# Designing a nanobody against a nuclear transport factor 2 family protein

The target is a nuclear transport factor 2 family protein from Cytophagales.

Target sequence: MKLLLLVATTTLLSLLARPARAQNPTPEQLVQQQVDGWNAHDAAAFAAPYADTTALYIYPNQVLKRFKTHDDLQAYYASLFKANPRLHCEVANKMVLKNTVILHEKITGLANRPDSQSLVIYRVEQGKIVSVRFVLD

Starting nanobody, numbered sequentially along the chain: EVQLQESGGGLVQAGGSLRLSCAASGSIDIFDLMGWYRQAPGKQREVVAVINRDGRTKYVDSVKGRFTISRDNAKNTVYLQMNSLKPEDTAVYYCNVRYSSPKALDEWGKGTLVTVSS

Here is the predicted structure of the unmutated complex.
Amino acid sequence: MKLLLLVATTTLLSLLARPARAQNPTPEQLVQQQVDGWNAHDAAAFAAPYADTTALYIYPNQVLKRFKTHDDLQAYYASLFKANPRLHCEVANKMVLKNTVILHEKITGLANRPDSQSLVIYRVEQGKIVSVRFVLD
Amino acid sequence: EVQLQESGGGLVQAGGSLRLSCAASGSIDIFDLMGWYRQAPGKQREVVAVINRDGRTKYVDSVKGRFTISRDNAKNTVYLQMNSLKPEDTAVYYCNVRYSSPKALDEWGKGTLVTVSS
């Protein structure tokens, strides 16, 4: 009776202790995570959904910046947040199709420049944002 | 990514002229503001002249009528024509470009020295 209880308890605890299979975030959730990080002025939280190498473009394909490492992307946005302590992004509209997310972004709180609007196209591959394209006003 | 190469600085006597050039490695159509800033010894960096995408310009009062900013989209270059130079214009002159997207930092040139002797 004690041995059967010990075996059953160990087996049940092993089953209950198994880590839940992590759900992969959707493209929309990944893009929302970086919006939340932006609004928190948290460079680590902003960078988290981005791939190890990411490129920024002016639509359609004019290269603006290529990040060689994830740390480079994180440091870049840490500098941007430091320069703009009132920065805020409002998501006015969102469109999602499979691995593409398009936000209508309204950016306020910019130091020494007016409020800005753009459509921003995010491409997600293998559970990470790999490119960002700005469609400018 | 865009790189900026400044040229045209040097030593000039008061009353003389210089033309500064800032050549970009890619299209300048992606910038909403381009300009020249300067920093004299012991002073803060200040705006000298700016030009927007529409071609509208703005100048600091001390250079109005003497300096002209312009751009050549075919050459991806921004110019500062500096006439009637004064010793007070002595500074390191920096090219700056501002992307239309607020999600990208400005790009700065390394600077070019202008010395105006009396």
């Amino acid at each position: 009776m004690k041995l059967l209880l010990l075996v059953a308890t160990t087996t049940l605890l092993s089953l209950l202790a198994r880590p839940a299979r992590a759900q992969n975030p959707t493209p929309e959730q990944l893009v929302q995570q970086q919006v939340d990080g932006w609004n928190a002025h948290d460079a680590a939280a902003f960078a988290a959904p981005y791939a190890d190498t990411t490129a920024l473009y002016i639509y359609p394909n004019q290269v603006l910046k290529r990040f060689k490492t994830h740390d480079d992307l994180q440091a870049y946005y840490a500098s941007l947040f430091k320069a703009n302590p009132r920065l805020h992004c409002e998501v006015a509209n969102k469109m999602v199709l499979k691995n593409t997310v398009i936000l209508h972004e309204k950016i306020t709180g910019l130091a020494n420049r007016p409020d800005s609007q753009s459509l921003v196209i995010y491409r997600v591959e293998q559970g990470k944002i790999v490119s960002v394209r700005f469609v400018l006003d | 990514e865009v790189q900026l190469q400044e040229s045209g600085g040097g030593l000039v006597q008061a009353g003389g002229s210089l033309r500064l050039s800032c050549a970009a490695s890619g299209s300048i159509d992606i910038f909403d503001l381009m300009g020249w800033y300067r920093q004299a010894p012991g002073k803060q960096r200040e705006v000298v002249a700016v030009i927007n995408r529409d071609g509208r310009t703005k100048y600091v009062d001390s250079v109005k009528g003497r300096f002209t900013i312009s751009r050549d989209n075919a050459k991806n270059t921004v110019y500062l024509q500096m006439n009637s130079l004064k010793p007070e214009d002595t500074a390191v002159y920096y090219c700056n470009v501002r992307y239309s997207s607020p999600k990208a930092l400005d790009e700065w040139g390394k600077g070019t020295l202008v010395t105006v002797s009396s």

None of these binders has been made or tested, so all structures and outcomes are predictions.

## The CDR3 loop near target R113 and L64

What does S100R do to the binder, replacing a CDR3 serine that rests against target L136?

Predicted affinity is higher, and this design becomes the incumbent, the best so far and the basis for further substitutions. R100 keeps the L136 contact and adds a salt bridge to target D137, plus backbone hydrogen bonds with D137 and R113. Arginine probably helps by reaching an acidic group that serine cannot.

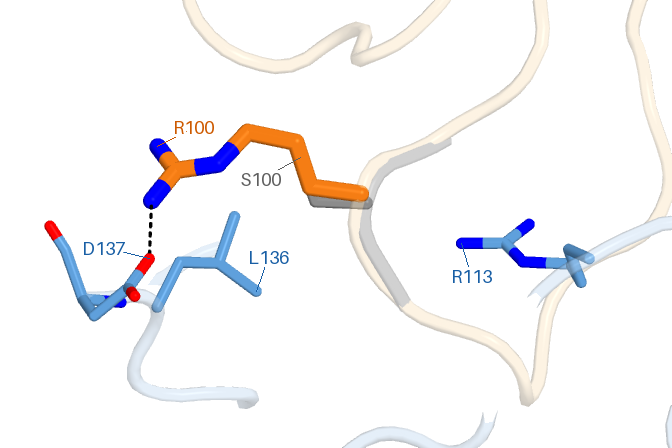
Binder substitution S100R, with the old side chain gray, the new one orange, and target R113, L136 and D137 blue. Throughout, dashed lines are the polar contacts of just the one model drawn; some don't hold up in repeat predictions, and the text doesn't count them.

Binder S101 lies against target F134. How does S101D fare?

The design is predicted to bind far worse than the incumbent. D101 still meets F134, but binder K103 loses its backbone hydrogen bond with target Y77. The likely cost is stripping water from a carboxylate in hydrophobic surroundings.

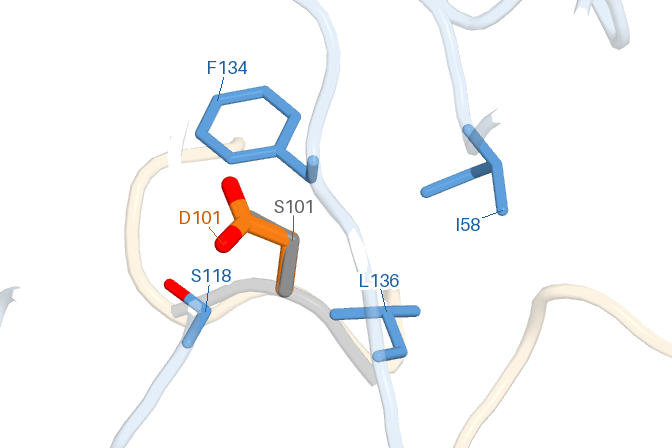
Binder S101D with target I58, S118, F134 and L136.

What about Y99K, where the binder's tyrosine leans on target L64 and makes a backbone hydrogen bond with R113?

The predicted effect is negative, so tyrosine stays. K99 keeps both contacts and adds a hydrogen bond to the L64 backbone, while binder L105 gains target S79. These contacts do not explain the decline, though a positive charge near target K65 may be unfavorable.

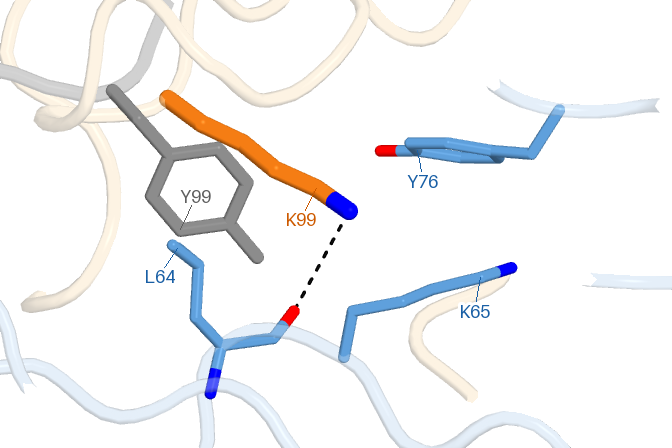
Binder Y99K with target L64, K65 and Y76.

Binder R98 hydrogen-bonds to the backbone of target N112 and sits against R113, another positive residue. What follows from R98L?

Predicted affinity is lower, and the substitution is dropped. Leucine touches R113 without the charge repulsion but gives up the N112 bond. Binder P102 also loses target L110, although binder K103 gains a hydrogen bond to target Q34 and binder E107 a salt bridge to target K65. Arginine's reach and polar tip may be worth more than the repulsion costs.

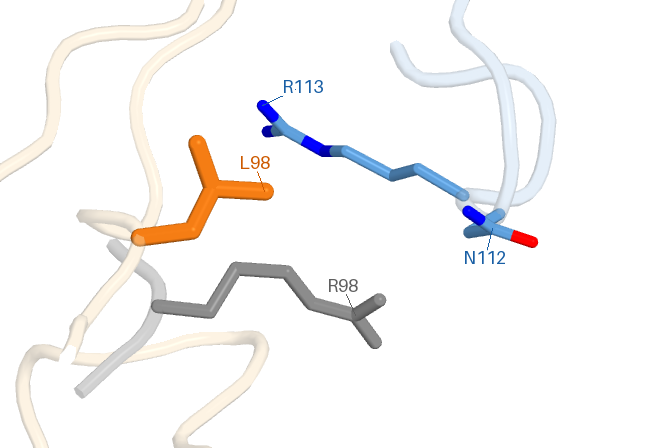
Binder R98L with target N112 and R113.

How does Y99P compare, again replacing the binder tyrosine that contacts target L64 and R113?

It is predicted to bind better, and the incumbent now carries Y99P and S100R. P99 preserves the L64 contact and the backbone hydrogen bond with R113, while binder P102 loses target L110. With no contact gained, a plausible explanation is that proline restrains the loop in a suitable shape.

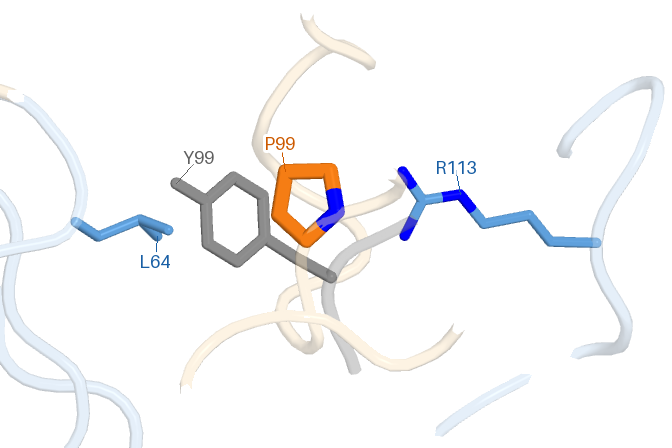
Binder Y99P with target L64 and R113.

## The CDR3 tip and its flanks

What happens with S101T, P102F and A104P together? Binder S101 touches target F134, P102 meets target I107 and S116, and A104 meets target L64. Both S101 and A104 make backbone hydrogen bonds with target R113.

The predicted effect is strongly negative, and none is kept. The model cannot place this binder reliably, so its contacts are unknown. Crowding or a distorted loop could be responsible, but no single substitution can be blamed.

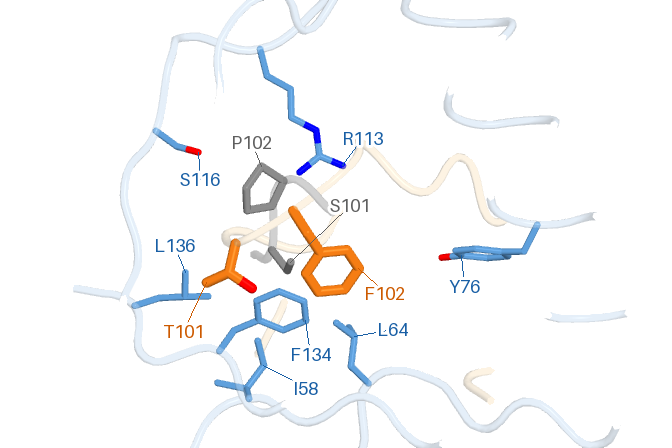
Binder P102F and S101T, laid onto the earlier design's pose, with target I58, L64, Y76, R113, S116, F134 and L136.

What does S101D do with P99 in place, when the binder's serine touches target F134 and has a backbone bond with R113?

Predicted affinity is again far lower. D101 retains both contacts and reaches target L64, which binder P99 loses. Binder P102 trades target I107 for F134, and K103 once more loses its bond with target Y77. The same result in two backgrounds suggests that this hydrophobic spot tolerates an acid poorly.

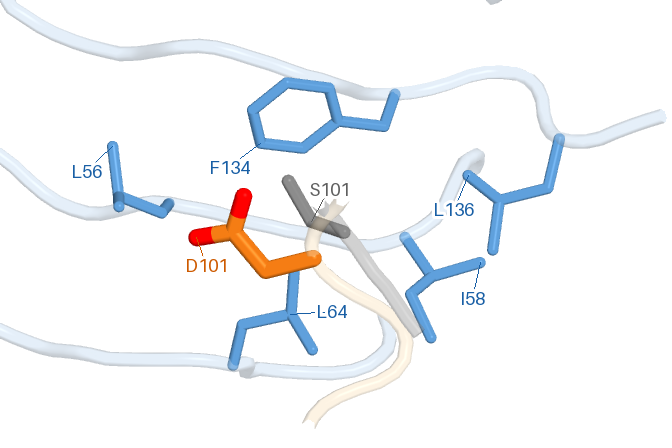
Binder S101D with target L56, I58, L64, F134 and L136.

And R98W, which puts an aromatic ring where the binder's arginine lies against the like-charged target R113?

This design is predicted to bind worse, so arginine remains. Tryptophan still contacts R113, and nothing else is gained. As with leucine, removing the repulsion does not pay, perhaps because this position suits a flexible polar side chain.

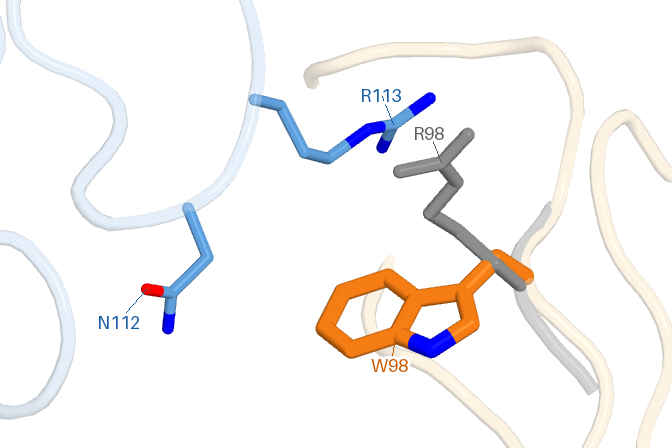
Binder R98W with target N112 and R113.

Binder E107 only grazes target K65. What comes of reversing its charge with E107R?

Predicted affinity is about the same, and the incumbent stands. R107 finds no lasting partner on the target, which suggests that charge here matters little in this pose.

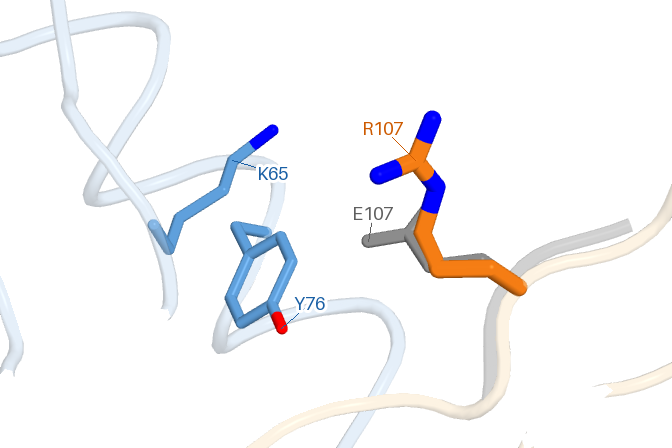
Binder E107R with target K65 and Y76.

## CDR1 and the CDR3 contacts around target Y76

How do I30V, P99A and D106Q fare together? Binder I30, in CDR1, touches target I58, Q62 and L64. Binder P99 contacts target L64 and R113, and D106 forms a salt bridge with R113.

The design is predicted to bind far worse and is discarded. V30 loses L64, A99 keeps proline's contacts, and Q106 exchanges the salt bridge for a backbone hydrogen bond with target Y76. Binder P102 and K103 gain some packing, but K103 loses its hydrogen bonds with target Y77 and Y122, and binder A104 leaves L64. Together the substitutions may unsettle the loop tip.

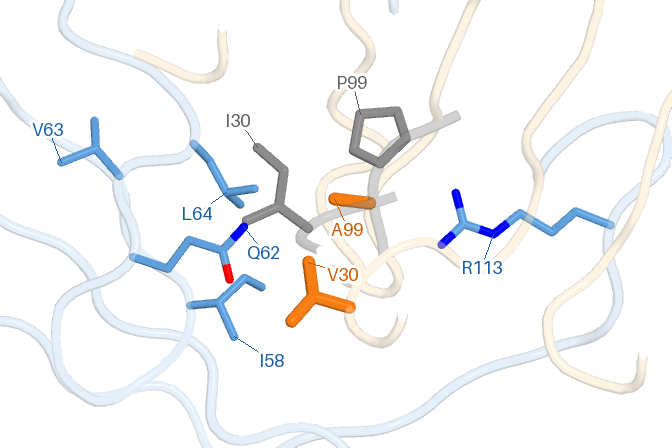
Binder I30V and P99A with target I58, Q62, V63, L64 and R113.

What does L105P do, given that the binder's leucine nestles against target Y76 and L80 and makes a backbone hydrogen bond with Y76?

The predicted effect is strongly negative, so leucine stays. P105 touches target F67 and Y76 but loses L80 and the hydrogen bond, while binder E1 gains a bond to the backbone of target R66. Proline is shorter and has no backbone NH, and in this pose nothing appears to make up for the lost grip on the helix.

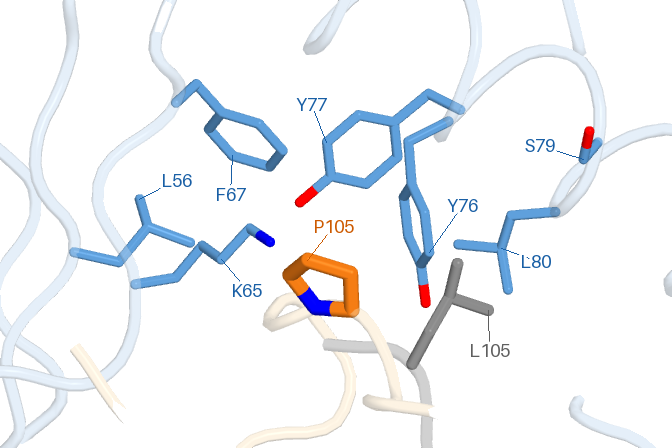
Binder L105P with target L56, K65, F67, Y76, Y77, S79 and L80.

Binder D106 pairs with the charge of target R113. What if D106E lengthens the acid?

The predicted effect is neutral, and aspartate is retained. E106 makes no persistent target contact, while binder P102 picks up target L110 and binder L105 picks up S79. Either the salt bridge contributes little or the added packing offsets its loss.

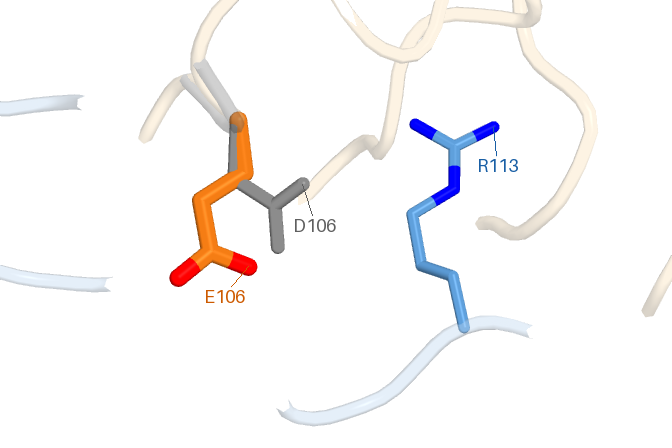
Binder D106E with target R113.

What is the result of combining D29E, R98L and A104T? Binder D29 brushes target Q62, R98 lies against target R113, and A104 touches target L64 and has a backbone bond with R113.

Predicted affinity is lower, and the incumbent is unchanged. E29 has no stable contact, L98 stays against R113, and T104 only skims its neighbors, including target L64, Y76 and F134. R98L was unfavorable alone in an earlier background and may contribute, as may the looser fit at 104.

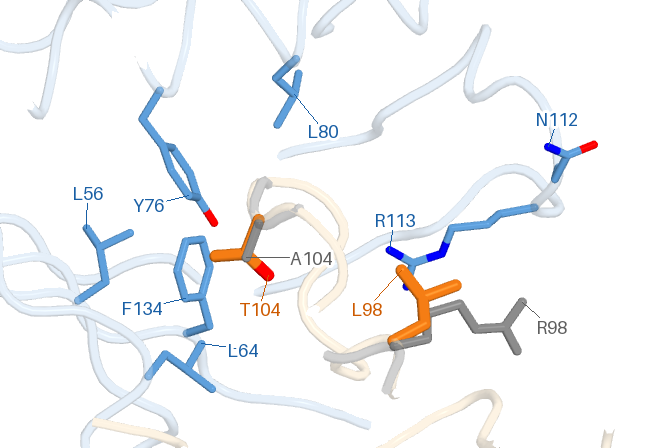
Binder A104T and R98L with target L56, L64, Y76, L80, N112, R113 and F134.

## The target's pocket and its rim

How does the binder respond to P102M, A104M and L105W? At present P102 meets target I107 and S116, A104 meets target L64 and R113, and L105 meets target Y76 and L80.

It is predicted to bind far worse, and all three are dropped. M102 adds target L110 and R113, W105 adds A83, and M104 switches to L56, K65 and Y76. Binder R100 gains a bond to the backbone of target D137, but positions 101 and 104 lose their backbone bonds with R113, and P99 loses L64. The larger side chains may reach more surface at the expense of the loop's seating.

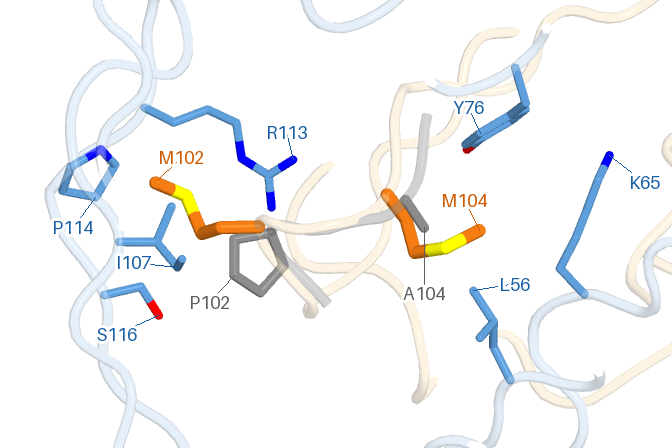
Binder P102M and A104M with target L56, K65, Y76, I107, R113, P114 and S116.

What about R98Q, P102L and K103L? Binder R98 adjoins target R113, and P102 touches target I107 and S116. Binder K103 lies against target W38 and F134, forms a salt bridge with target E105, and hydrogen-bonds with Y122 and, through backbone, Y77.

Predicted affinity is far lower, and the design is set aside. No dependable pose emerges. Leucine cannot reproduce lysine's polar side-chain bonds, which is a plausible cause, although this design does not isolate it.

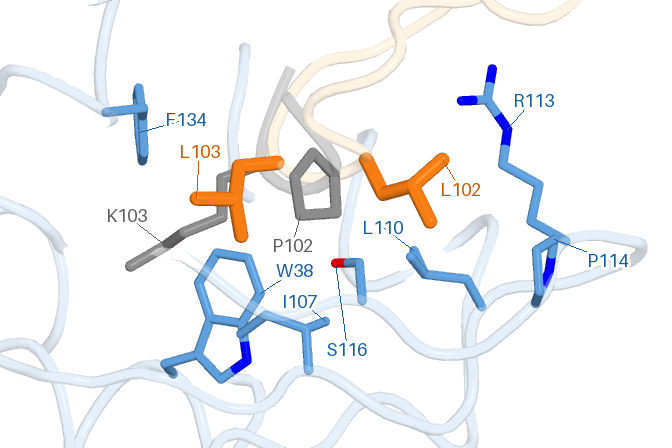
Binder K103L and P102L with target W38, I107, L110, R113, P114, S116 and F134.

What do S27V, L105P and E107R do together? Binder S27 and E107 make only glancing contact with target Q62 and K65, respectively, while L105 sits against target Y76 and L80 and has a backbone bond with Y76.

The predicted effect is positive, and this design becomes the incumbent. The binder shifts on the target. V27 settles against target I58 and Q62, with a backbone hydrogen bond to Q62. P105 fits among target L56, K65, F67 and Y76, and R107 lies on L64 despite the nearby positive K65.

Binder E1 gains target V63, and V2 touches Q62 and bonds to V63 backbone to backbone. In exchange, binder I30 loses target Q62, R100 loses L136, and S101 loses its bond with R113. Since L105P alone is strongly unfavorable and E107R alone is neutral, the gain probably depends on the combination and its new pose. S27V is never tried alone.

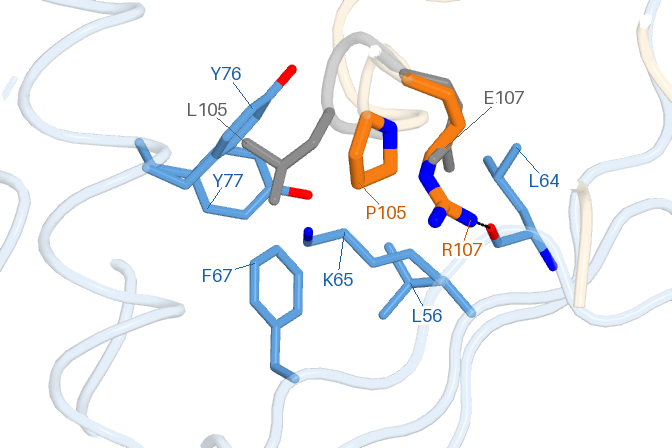
Binder L105P and E107R, with the old binder laid onto the new pose, beside target L56, L64, K65, F67, Y76 and Y77.

## The whole interface

The best design overall carries S27V, Y99P, S100R, L105P and E107R. It is predicted to bind far better than the starting nanobody, and its interface is modelled with confidence.

Final sequence: EVQLQESGGGLVQAGGSLRLSCAASGVIDIFDLMGWYRQAPGKQREVVAVINRDGRTKYVDSVKGRFTISRDNAKNTVYLQMNSLKPEDTAVYYCNVRPRSPKAPDRWGKGTLVTVSS

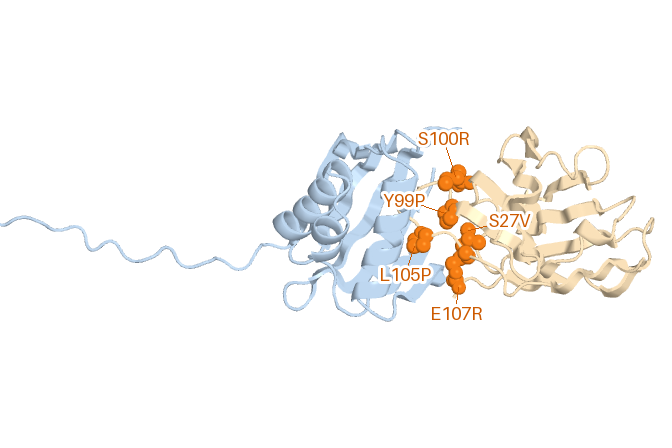
The final complex, with the target pale blue, the binder pale orange, and side chains that differ from the start as orange spheres.

What does this target want from a binder?

The predictions favor a CDR3 tip that places lysine 103 against target W38 and F134, with its charge paired to target E105. Around it they favor compact residues: S101, P102 and A104. Proline at 99 and an arginine at 100 that reaches target D137 each raise predicted affinity. Arginine at 98 is preferred to leucine or tryptophan even beside target R113, which also pairs with binder D32.

Along the target strands bearing I58 and Q62 to K65, the favored pose uses hydrophobic binder residues V2, V27 and I30, supported by backbone hydrogen bonds. Position 105 packs against target Y76, with leucine preferred in the earlier pose and proline favored only in the design that also has V27 and R107.

The predictions argue against aspartate at 101, lysine at 99, and combinations that enlarge several tip residues or replace K103. They also show that extra contacts need not raise predicted affinity, and that a substitution's value can depend on those that accompany it.